Mutations in a helical minibinder against HicA toxin

Tyr89 was the only tyrosine in the binding site on the target, the HicA toxin of a Nitrosomonas nitrosa toxin-antitoxin system. It lay on a helix that also presented Gln93, Lys96, Ile97 and Glu101. Beside that helix, strands carried His66, Leu68, Ala75, Arg76, Pro78 and Gln80, and a loop added Asn82 and Lys87.

Target sequence: MLQSWHHDTPEKYIDPLLVTEYSYTMNKADKLIEKLRNSPNGIGFTDFEAALARLGWKFDRQSGSHRLWISPKGARLPLQANGPKAKGYQVKQFLKIYDQEEKI

Starting binder sequence: MSKKELKKRLKQLKKDYDELTERYVALSKAHSKNGKPSPETQKELDRLYRKIARLMEELDRLEEELEEKKKKKKKKQ

Co-folded model of the target and the binder:
């Protein structure tokens, strides 16, 4: 969670519009992540890469059928771009990285 | 190879993929913080990447074989 617990001082440094926009972004990411947890084999490869981009990951390079993505915190995840579907084991590894980075 | 044996090998290769990817992630993050990696560290990053790439190719091949066995049961008649 990017927003800290500020229930004791809600008026300091907190713009209501900023809080609303921040909460909305987290809700979108949470829904996307829950979709991937529930159906790691049910997402298209293009849709999976679009999800990574939405979550702030950067495409780094392609080498043959392998596409390298870099997380916001520098983790590197190679993906295999064979066929229309993302590979479930790759989606699961993404989720592991995502969960680890959210816990910081 | 039987469906049972394919599933067992896929499970092991996925475990190996997870372990190699975790090492690759850890090495990548450590050197993101400290600037550009040394030539020796870059060689290890490249080595890990190639190992992971070979695992992904083998996983893809075995998953296709398993899927083909499922489809042959349905599509032969």
């Amino acid at each position: 969670m990017l927003q800290s617990w500020h229930h004791d001082t809600p008026e300091k440094y907190i713009d209501p519009l900023l809080v609303t926009e921040y909460s909305y972004t987290m809700n979108k990411a949470d829904k996307l992540i829950e979709k991937l947890r529930n159906s790691p084999n049910g997402i298209g490869f293009t849709d999976f890469e679009a999800a990574l981009a939405r979550l702030g990951w950067k495409f780094d390079r392609q080498s043959g059928s392998h596409r390298l993505w870099i997380s916001p915190k520098g983790a590197r995840l190679p993906l295999q771009a064979n066929g229309p579907k993302a590979k479930g084991y790759q989606v699961k590894q993404f989720l592991k990285i995502y969960d680890q980075e959210e816990k910081i | 190879m039987s469906k049972k044996e394919l599933k067992k090998r896929l499970k092991q290769l996925k475990k190996d993929y997870d372990e190699l990817t975790e090492r690759y992630v850890a090495l990548s993050k450590a050197h993101s913080k400290n600037g550009k990696p040394s030539p020796e560290t870059q060689k290890e990053l490249d080595r890990l990447y190639r190992k992971i790439a070979r695992l992904m190719e083998e996983l893809d091949r075995l998953e296709e074989e398993l899927e083909e066995k499922k489809k042959k049961k349905k599509k032969k008649q």

All structures were computed, and the effect of each mutation was inferred from the predicted interface rather than measured. The 77-residue binder met the target with two helices. The first lay along the target's helix and reached across to the strands, while the second covered the strands and the loop. Each mutant was made from the current lead, initially the starting design, and compared with it.

1. The first mutant changed binder Tyr24 to Phe, Ile52 to Ala, Leu59 to Met and Asp60 to Lys. Tyr24 had rested on target Leu68, Arg76 and Pro78, Ile52 on Pro78 and Leu59 on Tyr89, while Asp60 had a hydrogen bond to Asn82 and a salt bridge to Lys87. Predicted binding was far weaker, and the binder could not be placed reliably. A lysine facing target Lys87 may have been repelled, but any of the four mutations could have contributed.

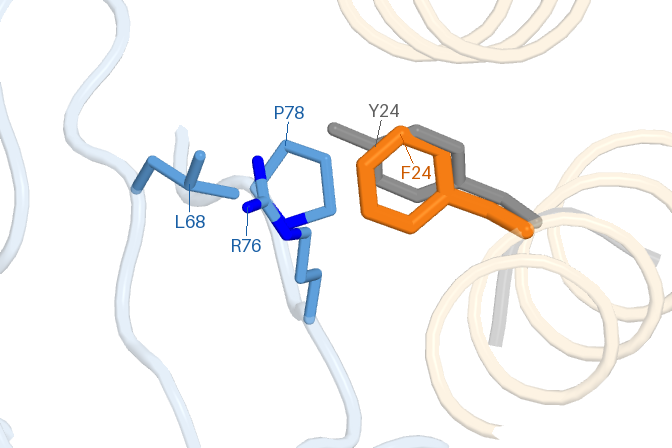
Binder Tyr24 to Phe is laid onto the earlier pose beside target Leu68, Arg76 and Pro78, with the old side chain gray, the new one orange and target residues blue. In every panel, a dashed line is a polar contact in that particular model; the text follows the consensus of the predictions, so the two can differ.

2. On the binder's first helix, Tyr24 went to Ile and Lys29 to Gly. The tyrosine had lain across the target's strands, and the lysine had touched target Lys73 and Ala75 and paired with Glu101. The mutant came out about level in the prediction and was not kept. Ile24 only grazed Arg76, and Gly29 had no lasting contact, suggesting that neither original side chain was essential in the starting pose.

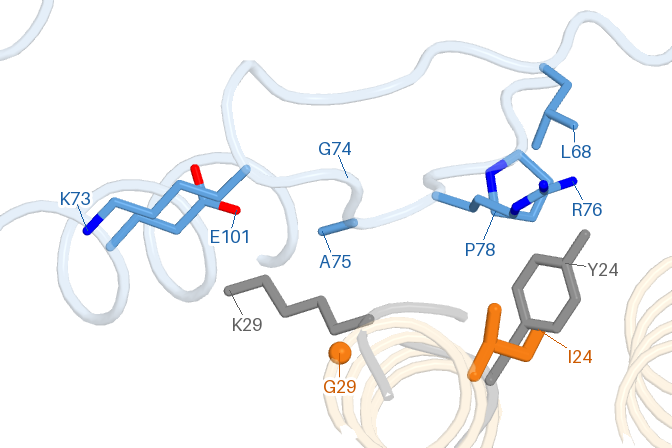
Binder Tyr24 to Ile and Lys29 to Gly are shown with target Leu68, Lys73, Ala75, Arg76, Pro78 and Glu101.

3. Binder Glu22 to Asp was paired with Met56 to Ile. Glu22 had formed a salt bridge with target Lys96, and Met56, on the second helix, had spread over His66, Pro78, Leu79 and Gln80. Predicted binding was essentially unchanged, so the starting design stayed. Asp22 kept the salt bridge and hydrogen bonded to target Gln93, while Ile56 reached only His66 and Gln80. Small gains and losses, here and elsewhere, may have cancelled.

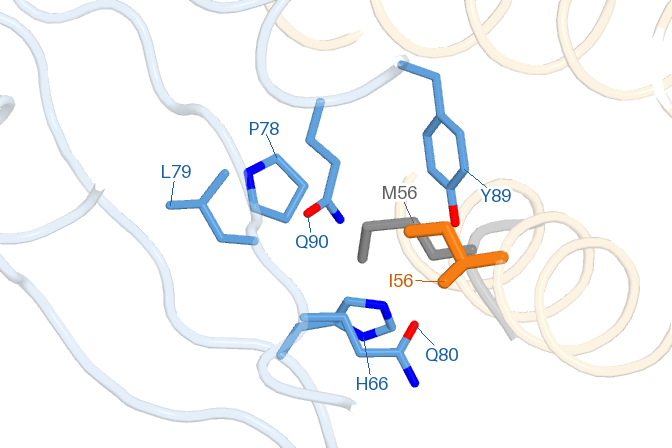
Binder Met56 to Ile is shown against target His66, Pro78, Leu79 and Gln80.

4. A single mutation changed Asp60 to His on the binder's second helix, where the aspartate had bonded to Asn82 and Lys87 of the target's loop. This mutant came out far ahead in the prediction and became the current lead. His60 lay against both loop residues and exchanged the salt bridge to Lys87 for a hydrogen bond. A histidine ring offers more surface than a carboxylate while remaining polar, which may have suited this loop.

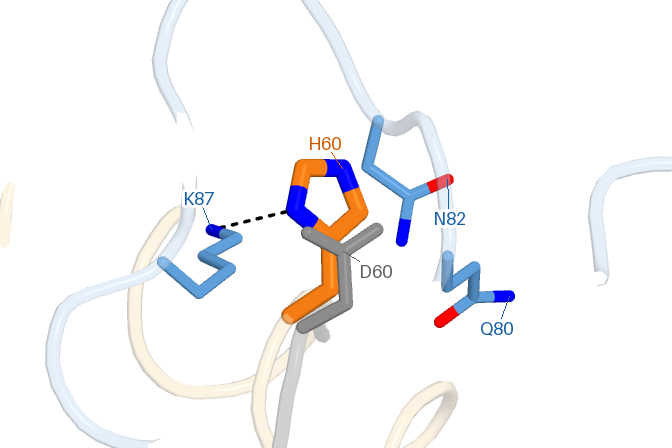
Binder Asp60 to His is shown beside target Gln80, Asn82 and Lys87.

5. The next mutant carried binder Tyr24 to Glu, Val25 to Ile, Tyr49 to Asn and Glu63 to Pro. In the current lead, both tyrosines touched target Pro78, Tyr24 also met Arg76, Val25 sat on Ile97, and Glu63 paired with Lys87. It fell far behind in the prediction, with no dependable pose. Losing two aromatic rings and putting proline in a helix were plausible causes that could not be separated.

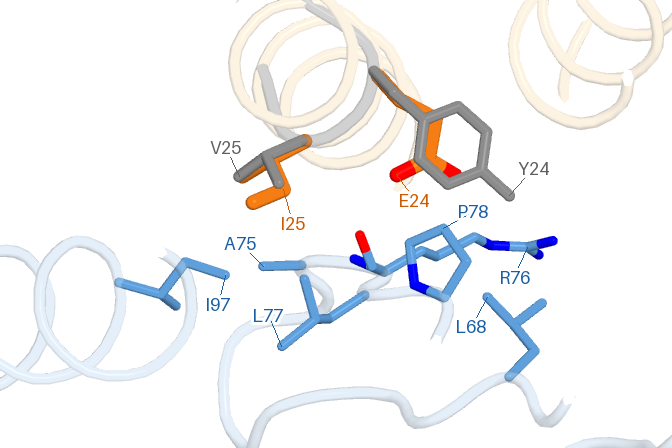
Binder Tyr24 to Glu and Val25 to Ile are laid onto the earlier pose near target Arg76, Pro78 and Ile97.

6. Binder Val25 to Asp and Ser28 to Thr altered neighbouring turns of the first helix. Val25 had contacted target Ile97, and Ser28 had leaned on Arg76 and hydrogen bonded to its backbone. Predicted binding was much weaker, and the arrangement of the complex was uncertain. A charge against the nonpolar Ile97 was probably costly, although the branched threonine may also have fitted poorly.

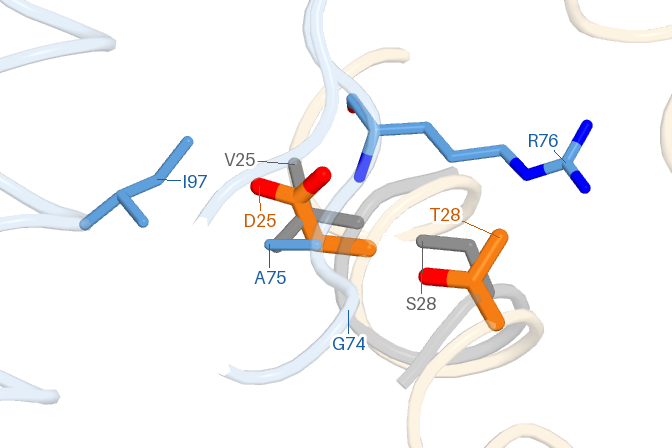
Binder Ser28 to Thr and Val25 to Asp are laid onto the earlier pose with target Gly74, Ala75, Arg76 and Ile97.

7. Two binder side chains were shortened, Val25 to Ala and Met56 to Ser. The valine had touched target Ile97, and the methionine His66 and the stretch from Pro78 to Gln80. Predicted binding was stronger, and both mutations joined His60 in the current lead. Ala25 still reached Ile97, whereas Ser56 met only Gln80. Binder Thr21 gained contact with target Leu77 and a hydrogen bond to Gln93, although binder Asp18 lost its own bond to Gln93. Smaller side chains may have let the helices settle differently, but neither mutation was tested alone.

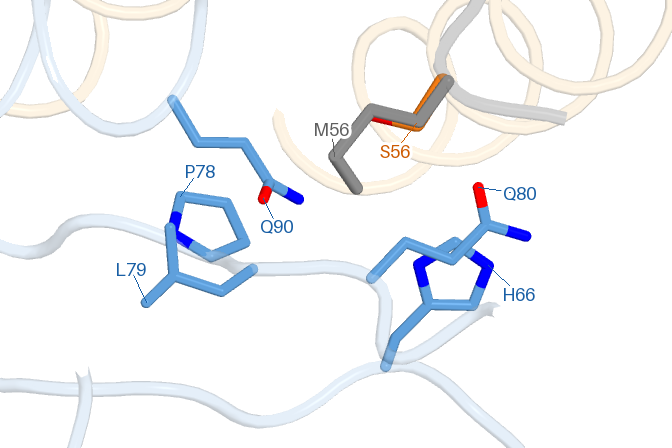
Binder Met56 to Ser is shown with target His66, Pro78, Leu79 and Gln80.

8. Binder Lys29 to Val was tried alone. The lysine had lain against target Lys73 and Ala75 and made a salt bridge with Glu101. The mutant came out behind in the prediction and was dropped. The binder shifted, with Val29 meeting target Gln100, Glu101 and Ile104. Binder Thr21 left target Leu77, Tyr24 left Pro78, and Ser28 lost its bond to the Arg76 backbone. The new contacts apparently did not repay those losses.

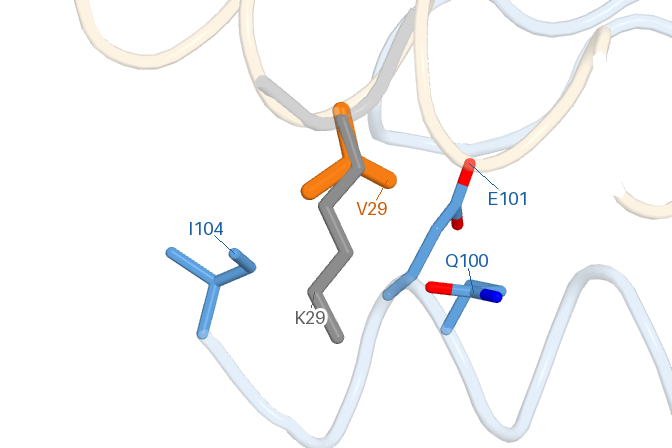
Binder Lys29 to Val is shown near target Gln100, Glu101 and Ile104, with the old binder laid onto the new pose.

9. Binder Lys29 to Val appeared again, with Thr21 to Ser, Ala53 to Val and Glu57 to Asp. Lys29 had paired with target Glu101, Thr21 had touched Leu77 and Gln93, and Ala53 and Glu57 had met His66, with Glu57 also bonding to Gln80. The combination came out ahead in the prediction, and all four mutations entered the current lead. Val29 again met target Gln100, Glu101 and Ile104, Ser21 lay against Gln93 and Lys96, Val53 reached Pro78, and Asp57 hydrogen bonded to His66. Binder Tyr17 gained a hydrogen bond to target Gln93, and Tyr24 gained one to the Arg76 backbone. Since Val29 alone had been unfavorable, its companions may have accommodated it or simply outweighed its cost.

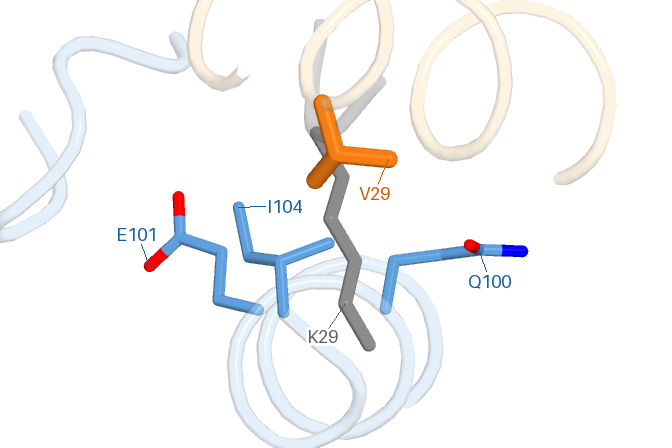
Binder Lys29 to Val is shown with target Gln100, Glu101 and Ile104, with the old binder laid onto this mutant's pose.

10. This mutant combined binder Glu22 to Lys, Asp46 to Glu, Tyr49 to Gln and Leu59 to Asn. Glu22 had touched target Lys96, Asp46 had paired with Arg76, Tyr49 had covered Leu68, Arg76 and Pro78, and Leu59 had met Tyr89. Predicted binding dropped sharply, and no trustworthy pose emerged. Polar amides at 49 and 59 probably gave up hydrophobic packing, and Lys22 may have repelled target Lys96.

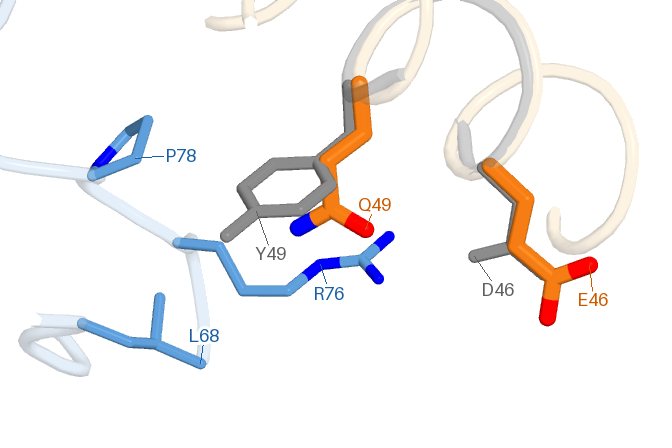
Binder Tyr49 to Gln and Asp46 to Glu are laid onto the earlier pose beside target Leu68, Arg76 and Pro78.

11. Binder Glu63 to His replaced a second-helix residue that formed a salt bridge with target Lys87. The result was weaker predicted binding, and the glutamate stayed. His63 only brushed target Asn82. A mostly neutral ring is a poor substitute in a charge pair, so the lost bridge was the likely cause.

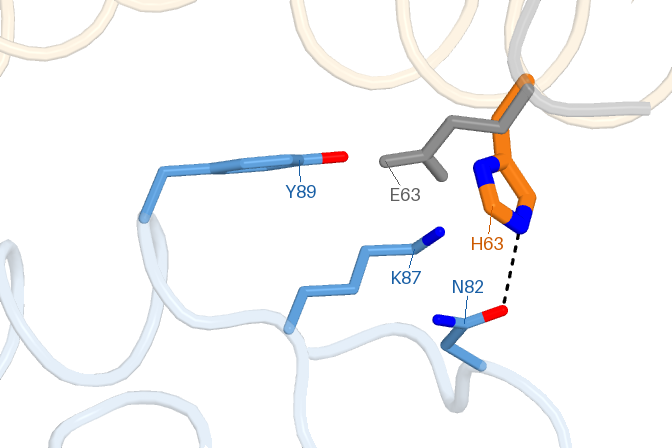
Binder Glu63 to His is shown with target Asn82, Lys87 and Tyr89.

12. Binder Val29 to Leu, Val53 to Phe, Asp57 to Pro and Glu63 to Asn came together. Val29 had contacted target Gln100, Glu101 and Ile104, and the other three had met Pro78, His66 and Lys87, respectively. The prediction put this mutant far behind and gave it no settled placement. Proline may have distorted the second helix, with the bulky phenylalanine and the missing charge at 63 as other possible costs.

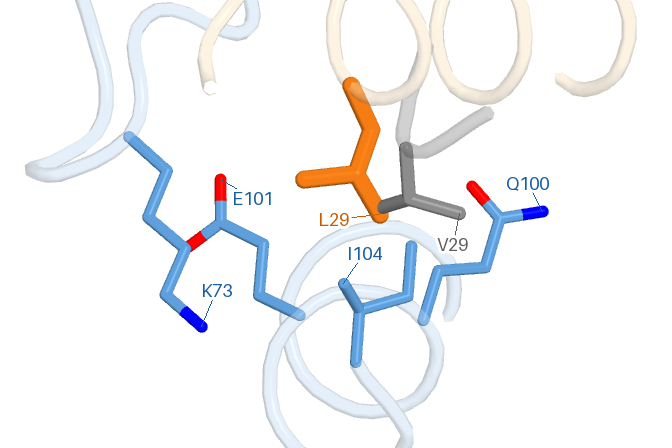
Binder Val29 to Leu is shown near target Lys73, Gln100, Glu101 and Ile104.

13. The binder's first helix received Lys14 to Gln, Tyr17 to Lys, Ala25 to Pro and Val29 to Leu. Lys14 and Tyr17 had both rested on target Tyr89, with Tyr17 extending to Gln90 and Gln93. Ala25 had touched Lys96 and Ile97, and Val29 the patch around Glu101. Binding was predicted to be far weaker, and the pose was too uncertain to read. Removal of the aromatic ring and a proline within the helix were both reasonable suspects.

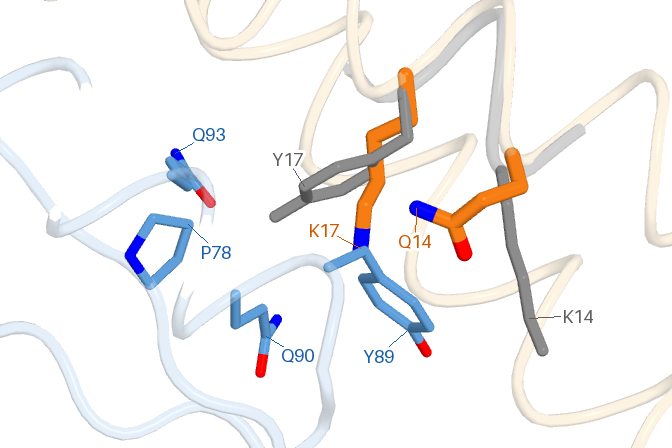
Binder Tyr17 to Lys and Lys14 to Gln are laid onto the earlier pose by target Tyr89, Gln90 and Gln93.

14. Another first-helix mutant changed binder Ser21 to Trp, Glu22 to Asn, Ala25 to Glu and Val29 to Ile. The old residues had tracked the target from Gln93 through Lys96 and Ile97 to Ile104. It finished far behind in the prediction, without a reliable complex. Tryptophan and glutamate may have been too large for places held by serine and alanine, and the glutamate also brought charge toward target Ile97.

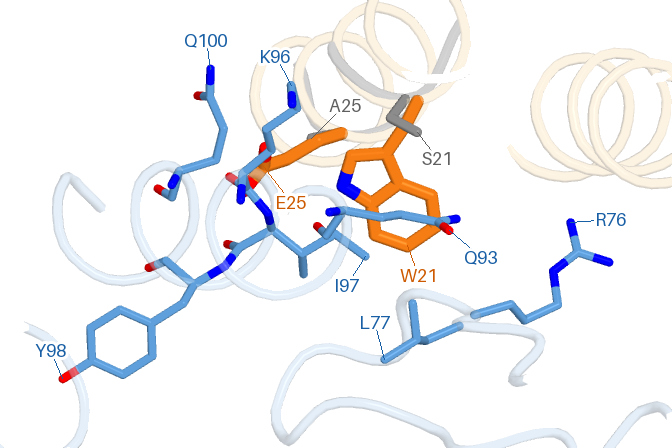
Binder Ser21 to Trp and Ala25 to Glu are laid onto the earlier pose among target Leu77, Gln93, Lys96 and Ile97.

15. Binder Tyr17 to Gln was the sole mutation here. The tyrosine had lain against target Tyr89, Gln90 and Gln93 and hydrogen bonded to the last. Predicted binding was far weaker. Gln17 scarcely reached Tyr89, and the binder moved, its Lys14 leaving target Tyr89 and its Ser21 leaving Gln93. Some earlier contacts returned, including the salt bridge from binder Glu22 to target Lys96. Since glutamine can also hydrogen bond, the ring's reach and broad surface were probably what had held this end in place.

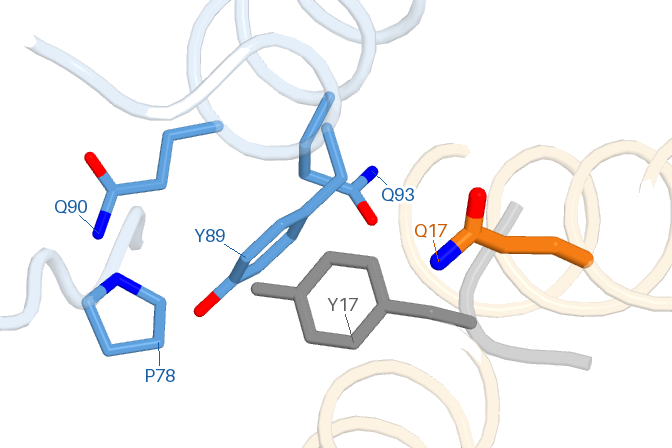
Binder Tyr17 to Gln is shown with target Pro78, Tyr89, Gln90 and Gln93.

16. Binder Ala25 to Phe put a ring where a methyl group had met target Lys96 and Ile97. The mutant came out behind in the prediction and was not kept. Phe25 touched target Ala75 and Ile97, and new hydrogen bonds formed nearby, but binder Tyr17 lost both its packing and its bond with target Gln93. The added bulk may have disturbed the seating of the first helix.

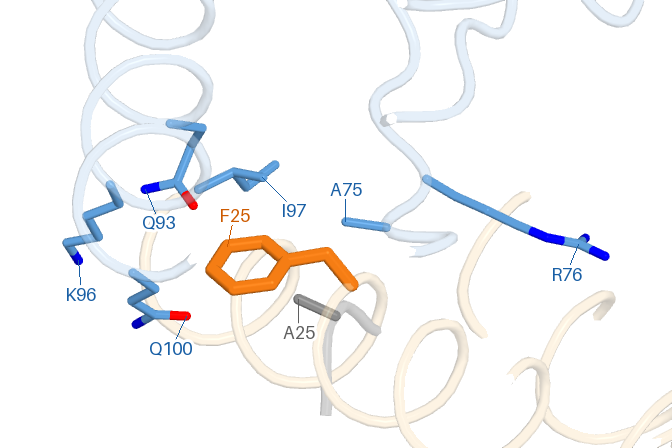
Binder Ala25 to Phe is shown near target Ala75, Lys96 and Ile97, with the old binder laid onto the new pose.

The best design overall was mutant 9, which carried Thr21 to Ser, Val25 to Ala, Lys29 to Val, Ala53 to Val, Met56 to Ser, Glu57 to Asp and Asp60 to His. Its predicted binding was far stronger than that of the starting design, and its interface was modelled with confidence.

Final binder sequence: MSKKELKKRLKQLKKDYDELSERYAALSVAHSKNGKPSPETQKELDRLYRKIVRLSDELHRLEEELEEKKKKKKKKQ

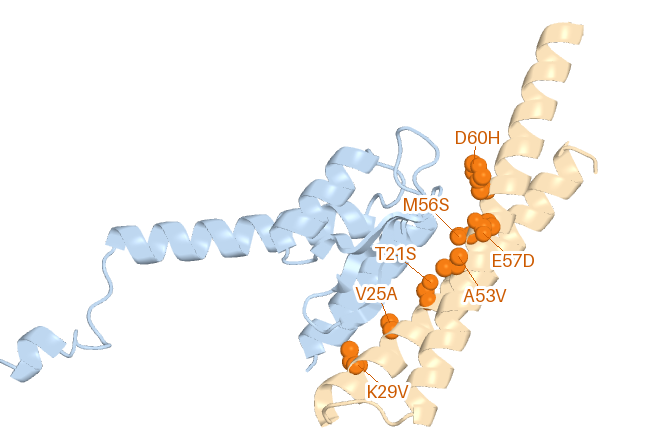
The whole final complex is shown with the target pale blue, the binder pale orange and side chains that differ from the start as orange spheres.

On the binder's first helix, the predictions favored tyrosine at 17, lying against target Tyr89, Gln90 and Gln93. They also favored a small nonpolar residue at 25, opposite target Ile97, where alanine did better than phenylalanine. Ser21 and Val29 were favored only as part of a combination, and Val29 alone was a loss. On the second helix, the clearest preferences were histidine at 60 beside target Asn82 and an acidic residue at 63 paired with target Lys87.

The rest of the interface was supported only by grouped mutations and modelled contacts. Binder Tyr24, Asp46 and Tyr49 surrounded target Arg76, nonpolar Val53 and Leu59 met target Pro78 and Tyr89, and short polar Ser56 and Asp57 bonded to target Gln80 and His66. With the same caution, the predictions disfavored mutants with proline in either helix, an acid facing target Ile97, lysine facing the target's lysines, a bulky residue at binder position 21, or polar replacements for binder Tyr49 and Leu59.